# Nanobody variants against a cytochrome c domain

A phenylalanine in a loop, flanked by two lysines, was the landmark of this binding site. It belonged to the target, a cytochrome c domain-containing protein from a Deltaproteobacteria bacterium, and the binder facing it was a 122-residue nanobody.

Target sequence: MRQIFHWPVMGGIGLLIISTTVEMSIAAPVGLALYKKACKKCHGKLGEGKKSKADPSKFKYPPINQLSEENLGKAINKYREMWQRQTFNKTEKKMAKPSGKLSDEDIKALVAFITSKLKKNE

Starting nanobody: QVQLVESGGGLVQAGGSLRLSCAASGSISSMRQVGWYRQAPGKQRELVAVIMLFGMTSYADSVEGRSTISSDNAKNTVYLQLSSLKPEDTAVYYCNAAVPYGYRSDDDYDYWGQGTQVTVSS

A model of the two together, with the target as the first chain:
């Protein structure tokens, strides 16, 4: 039987780039899933934070879409350590608890997702 | 208790620049957020700029693009740089520091400075 050589259009020009992107996209679904589960409710869909209802001039939960990869990773790890050592006040608990069970790989995936997909323009 | 002392106000011509300083008697690096507010005669106090943990910032629309808030944790000081000043920037400028949630039993406790007058002449 003759093979009809019709290649489906895959959007096509960056197939090698798509392959690289698929591998990074597999890691990115982990970061997205972690963000939705642990971060989105407080920090928003785009990492924009949430204003206080009692005083809208203040943030209840800060924006996190401005941080560098290094600083975001340091911040999350700091809260994870606070949870593990139980050295947090009531405010710090809000970040320590969701951070406390994250693995190093989880933190890396979260940081990559936030900085690549949510980062606000400088 | 933390005391906040503003300085750097004064009379400046339109188009000029000014740097306001807010010196704190205690650590500002542990505050949930430190911000600048202003109140013009006959108007309600409004937010100008805020700096939060890990250096996250937010600006009022009226000053975005011509203001910079920054901190020097070694000096316990927060700065507001204003440029391209307009007569409508004339106001008393106040520094505010919001304590971390759960630091005390009331989560909305704030420290305020006495204010510094900025007058922009045309």
């Amino acid at each position: 039987m003759r093979q009809i050589f019709h290649w489906p259009v895959m959007g096509g020009i960056g197939l090698l780039i798509i392959s690289t992107t698929v591998e990074m996209s597999i890691a990115a679904p982990v970061g997205l899933a972690l963000y939705k589960k642990a971060c989105k409710k407080c920090h928003g869909k785009l990492g924009e934070g949430k204003k206080s209802k009692a005083d809208p001039s203040k943030f209840k939960y800060p924006p996190i879409n401005q941080l560098s990869e290094e600083n975001l990773g340091k911040a999350i790890n700091k809260y994870r350590e606070m949870w593990q050592r139980q050295t947090f006040n009531k405010t710090e608990k809000k970040m320590a608890k969701p951070s406390g069970k994250l693995s190093d790989e989880d933190i890396k995936a979260l940081v990559a997702f936030i900085t690549s997909k949510l980062k606000k323009n400088e | 208790q933390v005391q906040l002392v503003e300085s750097g106000g004064g009379l400046v011509q339109a188009g000029g620049s000014l740097r306001l300083s807010c010196a704190a008697s205690g650590s500002i690096s542990s505050m949930r957020q430190v911000g600048w507010y202003r109140q013009a005669p006959g108007k309600q106090r409004e937010l100008v700029a805020v700096i939060m943990l890990f250096g996250m910032t937010s600006y009022a629309d009226s000053v975005e693009g011509r203001s910079t808030i920054s901190s020097d944790n070694a000096k316990n000081t927060v700065y507001l740089q204003l440029s391209s000043l307009k007569p409508e920037d004339t106001a008393v400028y106040y520094c505010n520091a919001a304590v971390p949630y759960g630091y005390r039993s009331d989560d909305d406790y704030d420290y305020w400075g006495q204010g510094t007058q900025v007058t922009v002449s045309s």

All structures and effects described here came from computation, not experiment. Residues are numbered sequentially along each chain, not by an antibody scheme.

That phenylalanine, the target's Phe59, initially lay against the binder's CDR2 loop, while its neighbour Lys58 met CDR1, CDR3 and the framework. Each round mutated the best binder so far, called the incumbent.

Round 1. With asparagine in place of Tyr101 and tryptophan in place of Asp110, both in CDR3, predicted affinity turned out far lower. Tyr101 had rested on the target's Thr91 and bonded to it through the backbone, while Asp110 had formed a salt bridge with target Lys58. No reliable complex emerged, and either mutation could have been responsible.

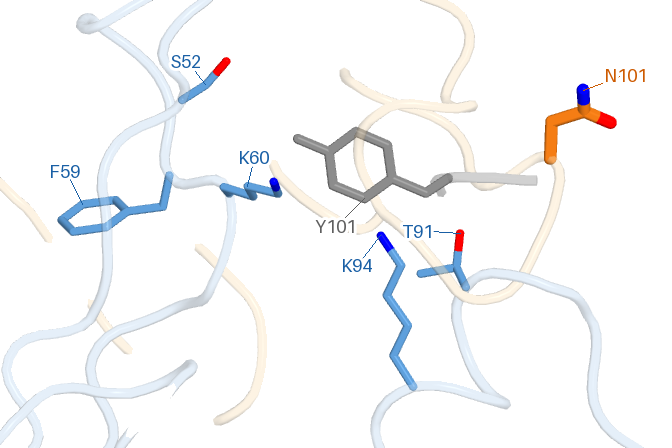
Asparagine in place of Tyr101, overlaid on the earlier pose near target Lys60 and Thr91, with the old side chain gray, the new one orange and target residues blue. Each close-up shows one of several predicted models, with close polar atoms joined by dashes; the discussion ignores those that don't recur across predictions.

Round 2. Next to the incumbent, a variant with valine in place of both Leu53 and Phe54 was predicted to bind far worse. In CDR2, Leu53 had only grazed the target's Tyr79, but Phe54 had pressed against that residue and its helical neighbour Ala75. The variant found no convincing pose, perhaps because valine lacked the ring's reach.

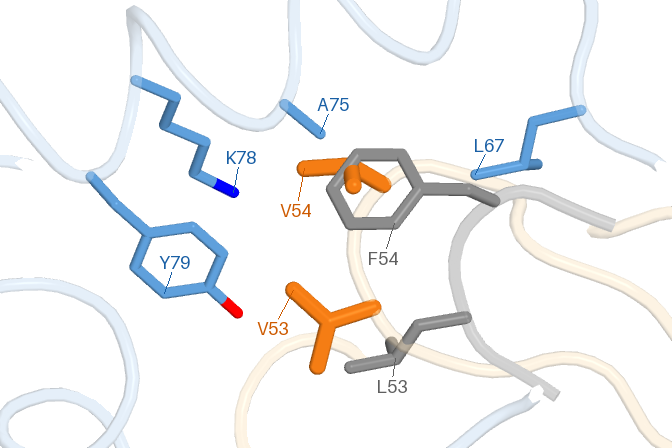
Valines in place of Leu53 and Phe54, near target Ala75, Lys78 and Tyr79.

Round 3. When the binder took on isoleucine in place of Met52 and aspartate in place of Gly102, its modelled engagement was severely impaired. Met52 in CDR2 had nestled against the target's Phe59, Pro62 and Pro63, and Gly102 in CDR3 had brushed target Lys90 and Thr91. Branching at one position or charge at the other may explain why the pose became uncertain.

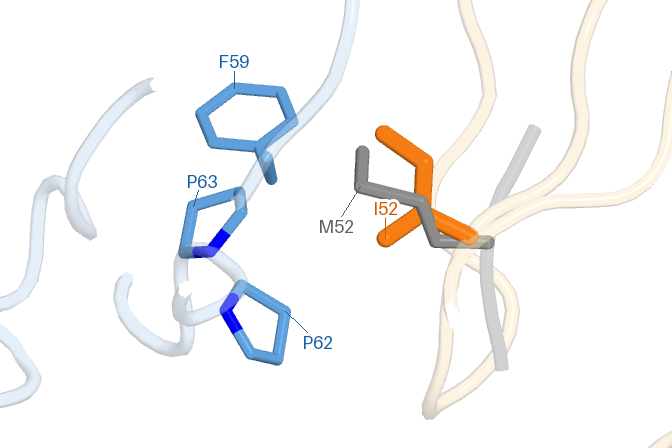
Isoleucine in place of Met52, beside target Phe59, Pro62 and Pro63.

Round 4. Relative to the incumbent, histidine in place of Ser58 made the nanobody a much poorer predicted binder. This CDR2 serine had sat against the target's Phe59. The variant could not be placed reliably, so its contacts offered no explanation.

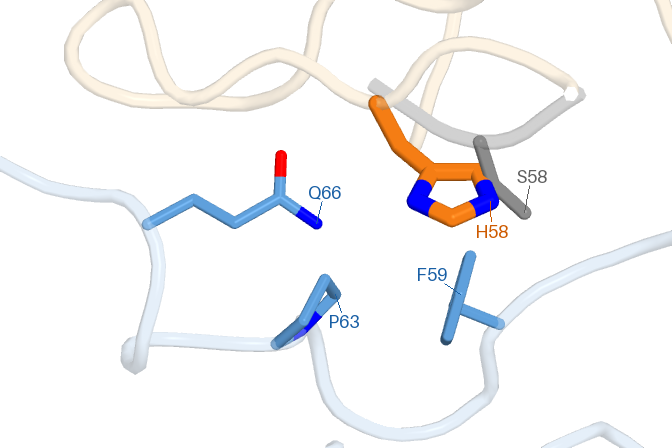
Histidine in place of Ser58, near target Phe59, Pro63 and Gln66.

Round 5. Taken alone, arginine in place of Tyr101 gave a variant expected to bind about as tightly as the incumbent, which stayed. The arginine found no lasting partner, and hydrogen bonds from the binder's Arg32 to target Phe59 and the binder's Tyr37 to target Lys58 also vanished. The tyrosine's hold on target Thr91 therefore seemed dispensable.

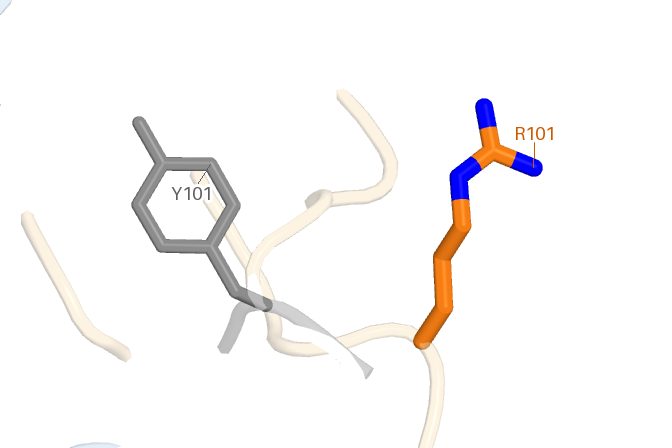
Arginine in place of Tyr101, with the old binder overlaid on the new pose and no target residue near enough to draw.

Round 6. With tryptophan in place of Gln33 and isoleucine in place of Met56, computed affinity came out far lower. Gln33 in CDR1 had leaned on the target's Lys58 and hydrogen-bonded to its Phe59 backbone. Met56 in CDR2 had covered target Pro62, Ile64 and Leu67. A bulky indole may have fitted badly, but no dependable pose remained and the two effects were inseparable.

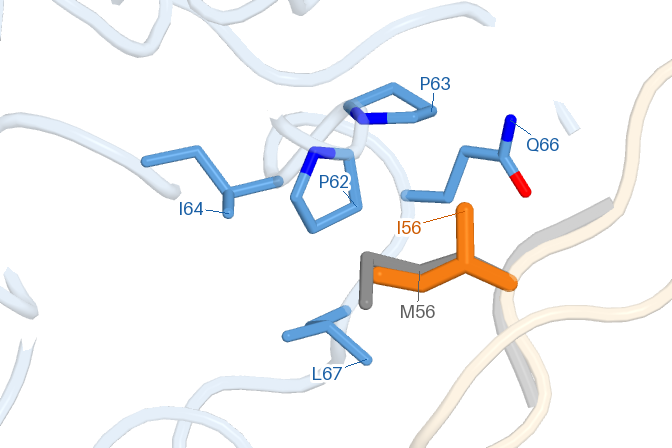
Isoleucine in place of Met56, overlaid on the earlier pose near target Pro62, Ile64 and Leu67.

Round 7. Compared with the incumbent, the CDR3 variant with tyrosine in place of Gly102 and valine in place of Asp110 was predicted to bind far worse. Valine could not keep the salt bridge to target Lys58, and tyrosine added bulk near target Lys90 and Thr91. As in round 1, losing Asp110 coincided with losing a credible pose, though again alongside another mutation.

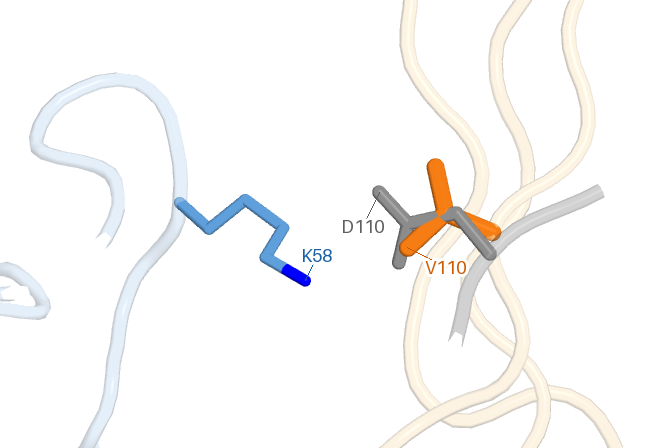
Valine in place of Asp110, beside target Lys58.

Round 8. Once CDR2 took on proline in place of Leu53 and histidine in place of Ser58, predicted engagement was enhanced, and this variant became the incumbent. Contacts changed little: Pro53 skimmed the target's Tyr79, His58 lay against target Phe59, and the binder's Met56 let go of target Ile64. Since the same histidine had fared badly alone, proline may have shaped the loop to accommodate it.

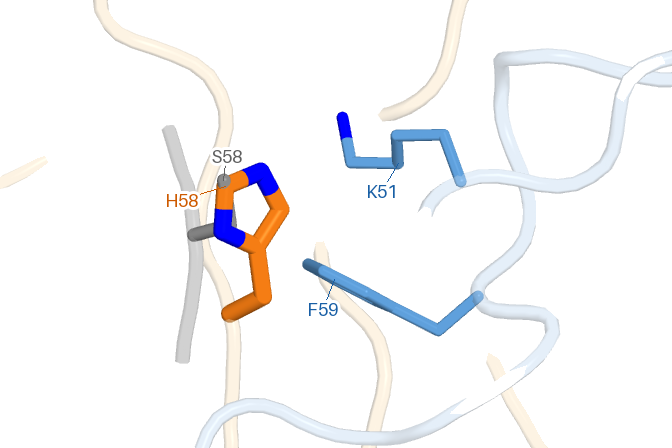
Histidine in place of Ser58, with target Lys51 and Phe59.

Round 9. Isoleucine in place of Gln33 and leucine in place of His58 made a far poorer predicted binder than the incumbent. Both original residues had met the target's Phe59, glutamine by a hydrogen bond and histidine by packing. The aliphatic replacements offered neither a polar group nor a ring, possibly explaining why no trustworthy complex formed.

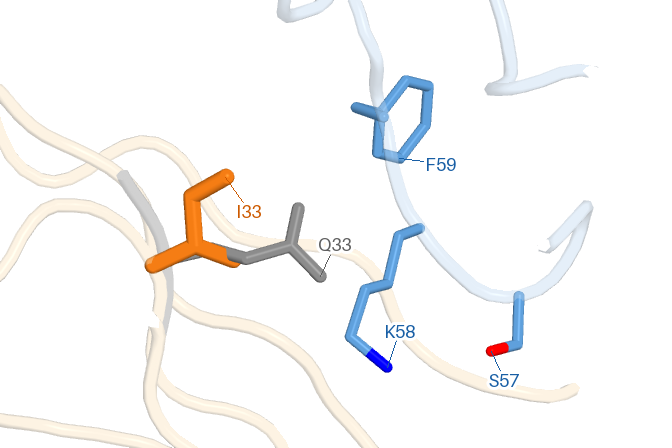
Isoleucine in place of Gln33, overlaid on the earlier pose near target Ser57, Lys58 and Phe59.

Round 10. Taken together, glycine in place of Met56 and asparagine in place of Gly102 gave a variant expected to bind less tightly than the incumbent. Glycine gave up the packing against target Pro62 and Leu67, a plausible cost, while Asn102 merely brushed target Lys90. The binder shifted, bringing its Tyr103 onto that lysine but losing hydrogen bonds from its Arg32 and Tyr101.

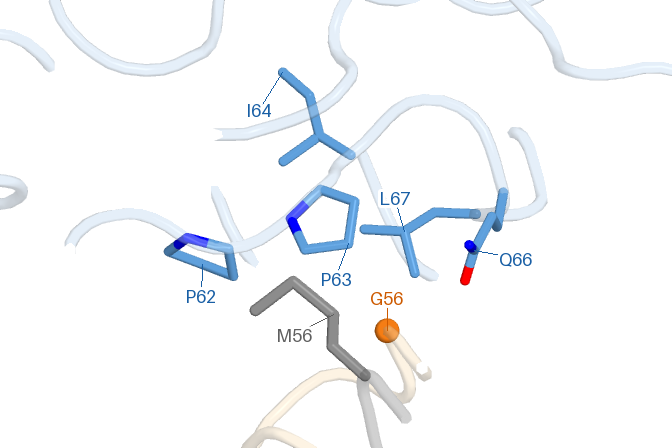
Glycine in place of Met56, near target Pro62, Pro63 and Leu67.

Round 11. With aspartate in place of both Ser30 in CDR1 and Pro100 in CDR3, predicted affinity turned out lower. Asp30 lost the serine's faint touch on the target's Asn89, and Asp100 traded packing on that asparagine for a hydrogen bond to target Thr91. The binder's Tyr101 meanwhile lost a backbone bond to the same threonine, which may have cancelled the gain.

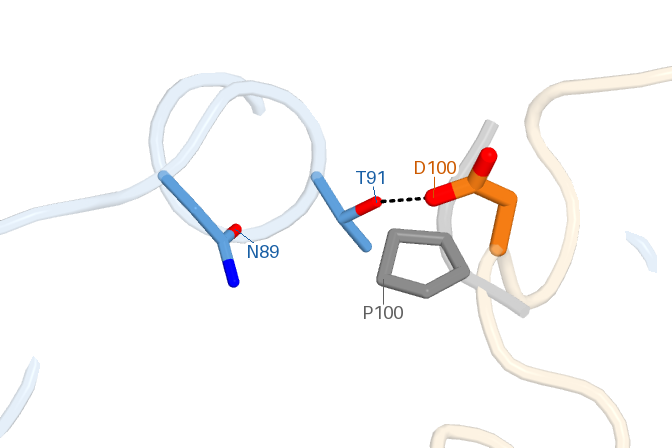
Aspartate in place of Pro100, near target Asn89 and Thr91.

Round 12. Next to the incumbent, the variant with isoleucine in place of Met56 bound better in the model and was carried forward. Isoleucine kept the target's Pro62 and Leu67 and added its Pro63 and Gln66, suggesting that a branched hydrophobic side chain suited this patch. That cast suspicion on the tryptophan of round 6, although CDR2 had changed since then.

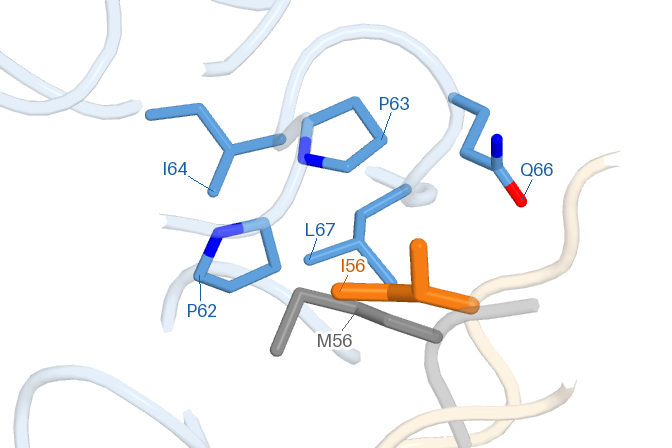
Isoleucine in place of Met56, among target Pro62, Pro63, Gln66 and Leu67.

Round 13. When the binder took on leucine in place of Thr57 in CDR2 and glutamate in place of Asn96 in CDR3, computed engagement was greatly impaired. Glu96 turned a hydrogen bond with target Lys58 into a salt bridge, but the pose moved. Position 57 lost its backbone bond to target Gln66, and the binder's Gln33 and Tyr37 lost bonds to target Phe59 and Lys58. The new charge pair apparently could not compensate.

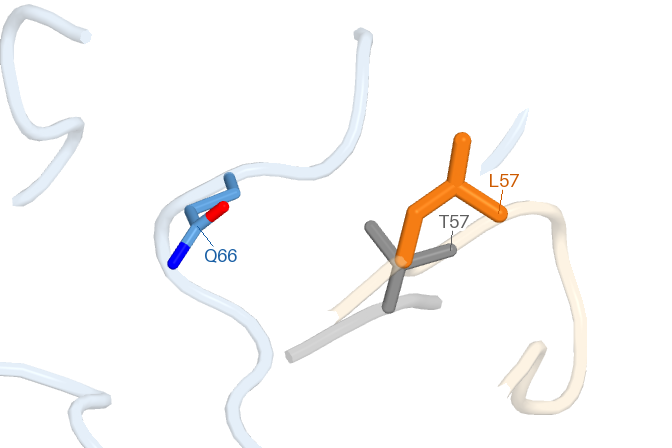
Leucine in place of Thr57, beside target Gln66.

Round 14. Serine in place of Pro100 made the nanobody a roughly equivalent predicted binder, so the incumbent remained. The proline had by now settled against the target's Thr91, which serine scarcely reached. New packing between the binder's Gln33 and target Phe59 may have balanced the loss.

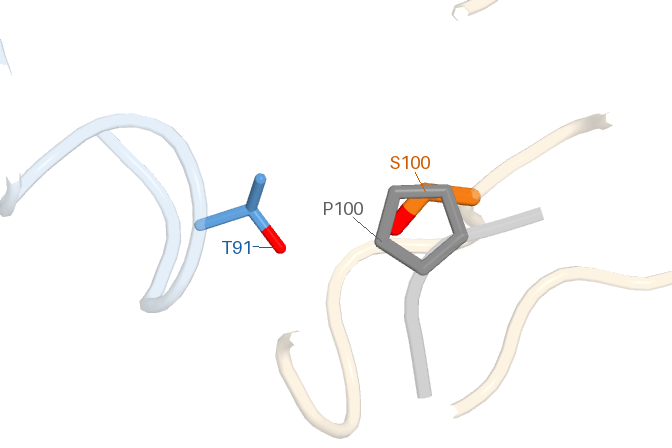
Serine in place of Pro100, beside target Thr91.

Round 15. As a pair, arginine in place of Met52 and alanine in place of Ile56 gave a variant expected to bind far less tightly than the incumbent. Both original side chains had covered the target's Pro62 and Pro63. No secure pose was found, plausibly because this nonpolar patch faced a new charge while losing hydrophobic cover.

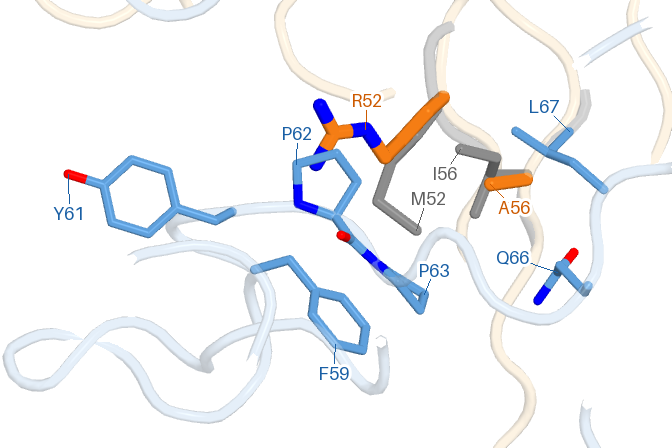
Arginine in place of Met52 and alanine in place of Ile56, overlaid on the earlier pose near target Phe59, Pro62, Pro63 and Leu67.

Round 16. With isoleucine in place of Ser105 in CDR3, predicted affinity was essentially unchanged, and the mutation was not kept. Serine had lacked a steady partner, whereas isoleucine lay against the target's Lys60 and Tyr61. The contacts did not explain why this extra packing brought no benefit.

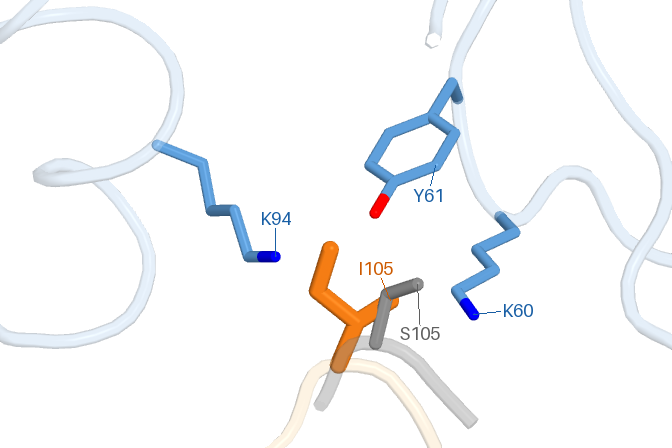
Isoleucine in place of Ser105, near target Lys60, Tyr61 and Lys94.

Round 17. Against the incumbent, the variant with valine in place of Arg32 in CDR1 and glutamine in place of Asp107 in CDR3 was predicted to bind better, and it took over. Valine gave up a hydrogen bond to the target's Phe59 backbone, and position 107 had no stable contact before or after. As the pose shifted, the binder's Ser30 and Gly102 gained backbone bonds to target Thr91 and Lys60 respectively, and the binder's Tyr103 met target Tyr61, although its Asn96 released target Lys58. Removing a positive charge near these lysines may have helped, but neither mutation was tested alone.

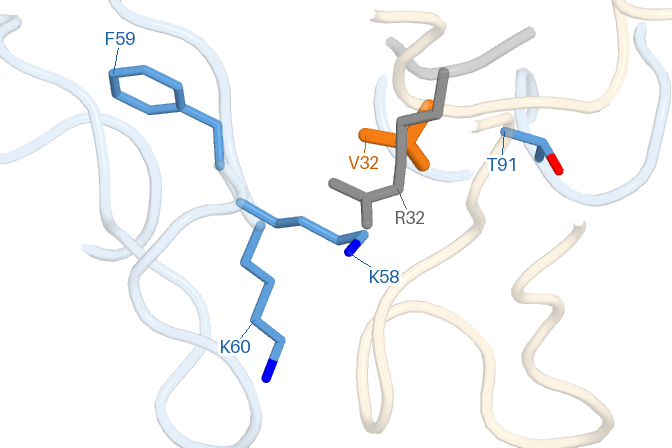
Valine in place of Arg32, near target Phe59, Lys60 and Thr91.

Round 18. When CDR3 took on glutamate in place of Tyr101 and asparagine in place of Gly102, modelled engagement was impaired. Glu101 hydrogen-bonded to the target's Ser52, but Asn102 only rested on target Lys60, without glycine's backbone bond. The binder's Ser30 switched partners and its Met31 gained packing, while its Gln33 and Tyr103 slipped off target Lys58 and Tyr61. The losses presumably outweighed the gains.

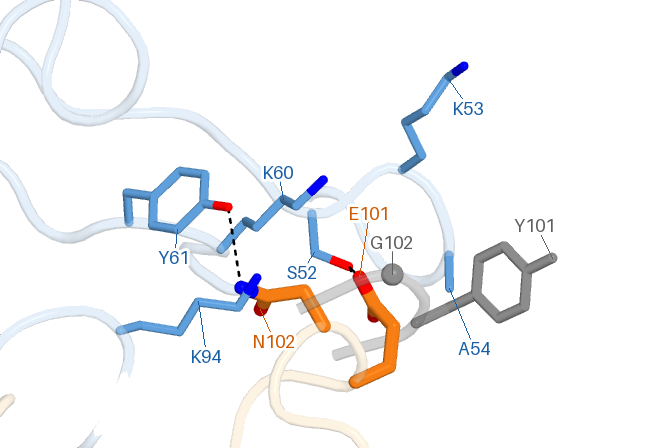
Glutamate in place of Tyr101 and asparagine in place of Gly102, near target Ser52, Lys60 and Tyr61.

The best design overall was the round 17 variant, carrying Val32, Pro53, Ile56, His58 and Gln107. Its interface was modelled with confidence, and it was predicted to bind far better than the starting nanobody.

Final sequence: QVQLVESGGGLVQAGGSLRLSCAASGSISSMVQVGWYRQAPGKQRELVAVIMPFGITHYADSVEGRSTISSDNAKNTVYLQLSSLKPEDTAVYYCNAAVPYGYRSDQDYDYWGQGTQVTVSS

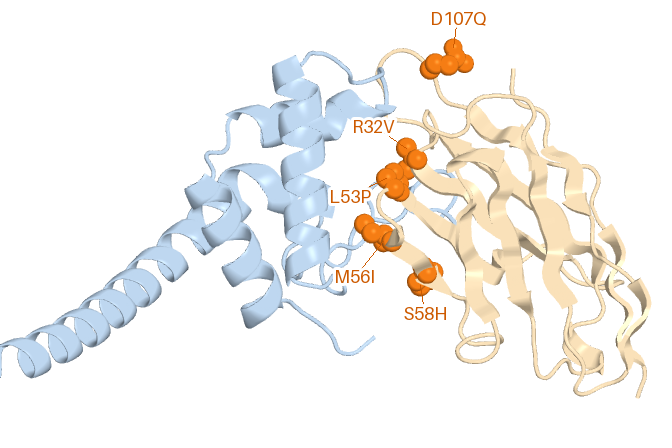
The whole final complex, with the target pale blue, the binder pale orange and the side chains that differ from the start as orange spheres.

The predictions favored a binder that covered the target's nonpolar surfaces with CDR2. That meant a flexible methionine at 52 against target Phe59, Pro62 and Pro63, an aromatic ring at 54 against target Ala75, Lys78 and Tyr79, and isoleucine at 56 against the prolines and target Leu67. The isoleucine was the only gain traced to a single mutation. Histidine at 58 was favored only together with proline at 53.

Around the target's Lys58, the models favored keeping the binder's polar Gln33 and Tyr37 and its acidic Asp110. They also preferred the pose that came with Val32 and Gln107. There, the binder's Pro100 and Gly102 met target Lys60, the binder's Tyr103 reached from target Tyr61 to Thr91 and Lys94, and the binder's Arg104 and Asp106 bonded to target Thr91 and Lys90 respectively.

The predictions disfavored variants that shrank or charged the hydrophobic CDR2 side chains, or replaced the binder's Gln33, Gly102 or Asp110, though all that evidence came from paired mutations. An added salt bridge or hydrogen bond brought no predicted advantage when established contacts were lost along with it.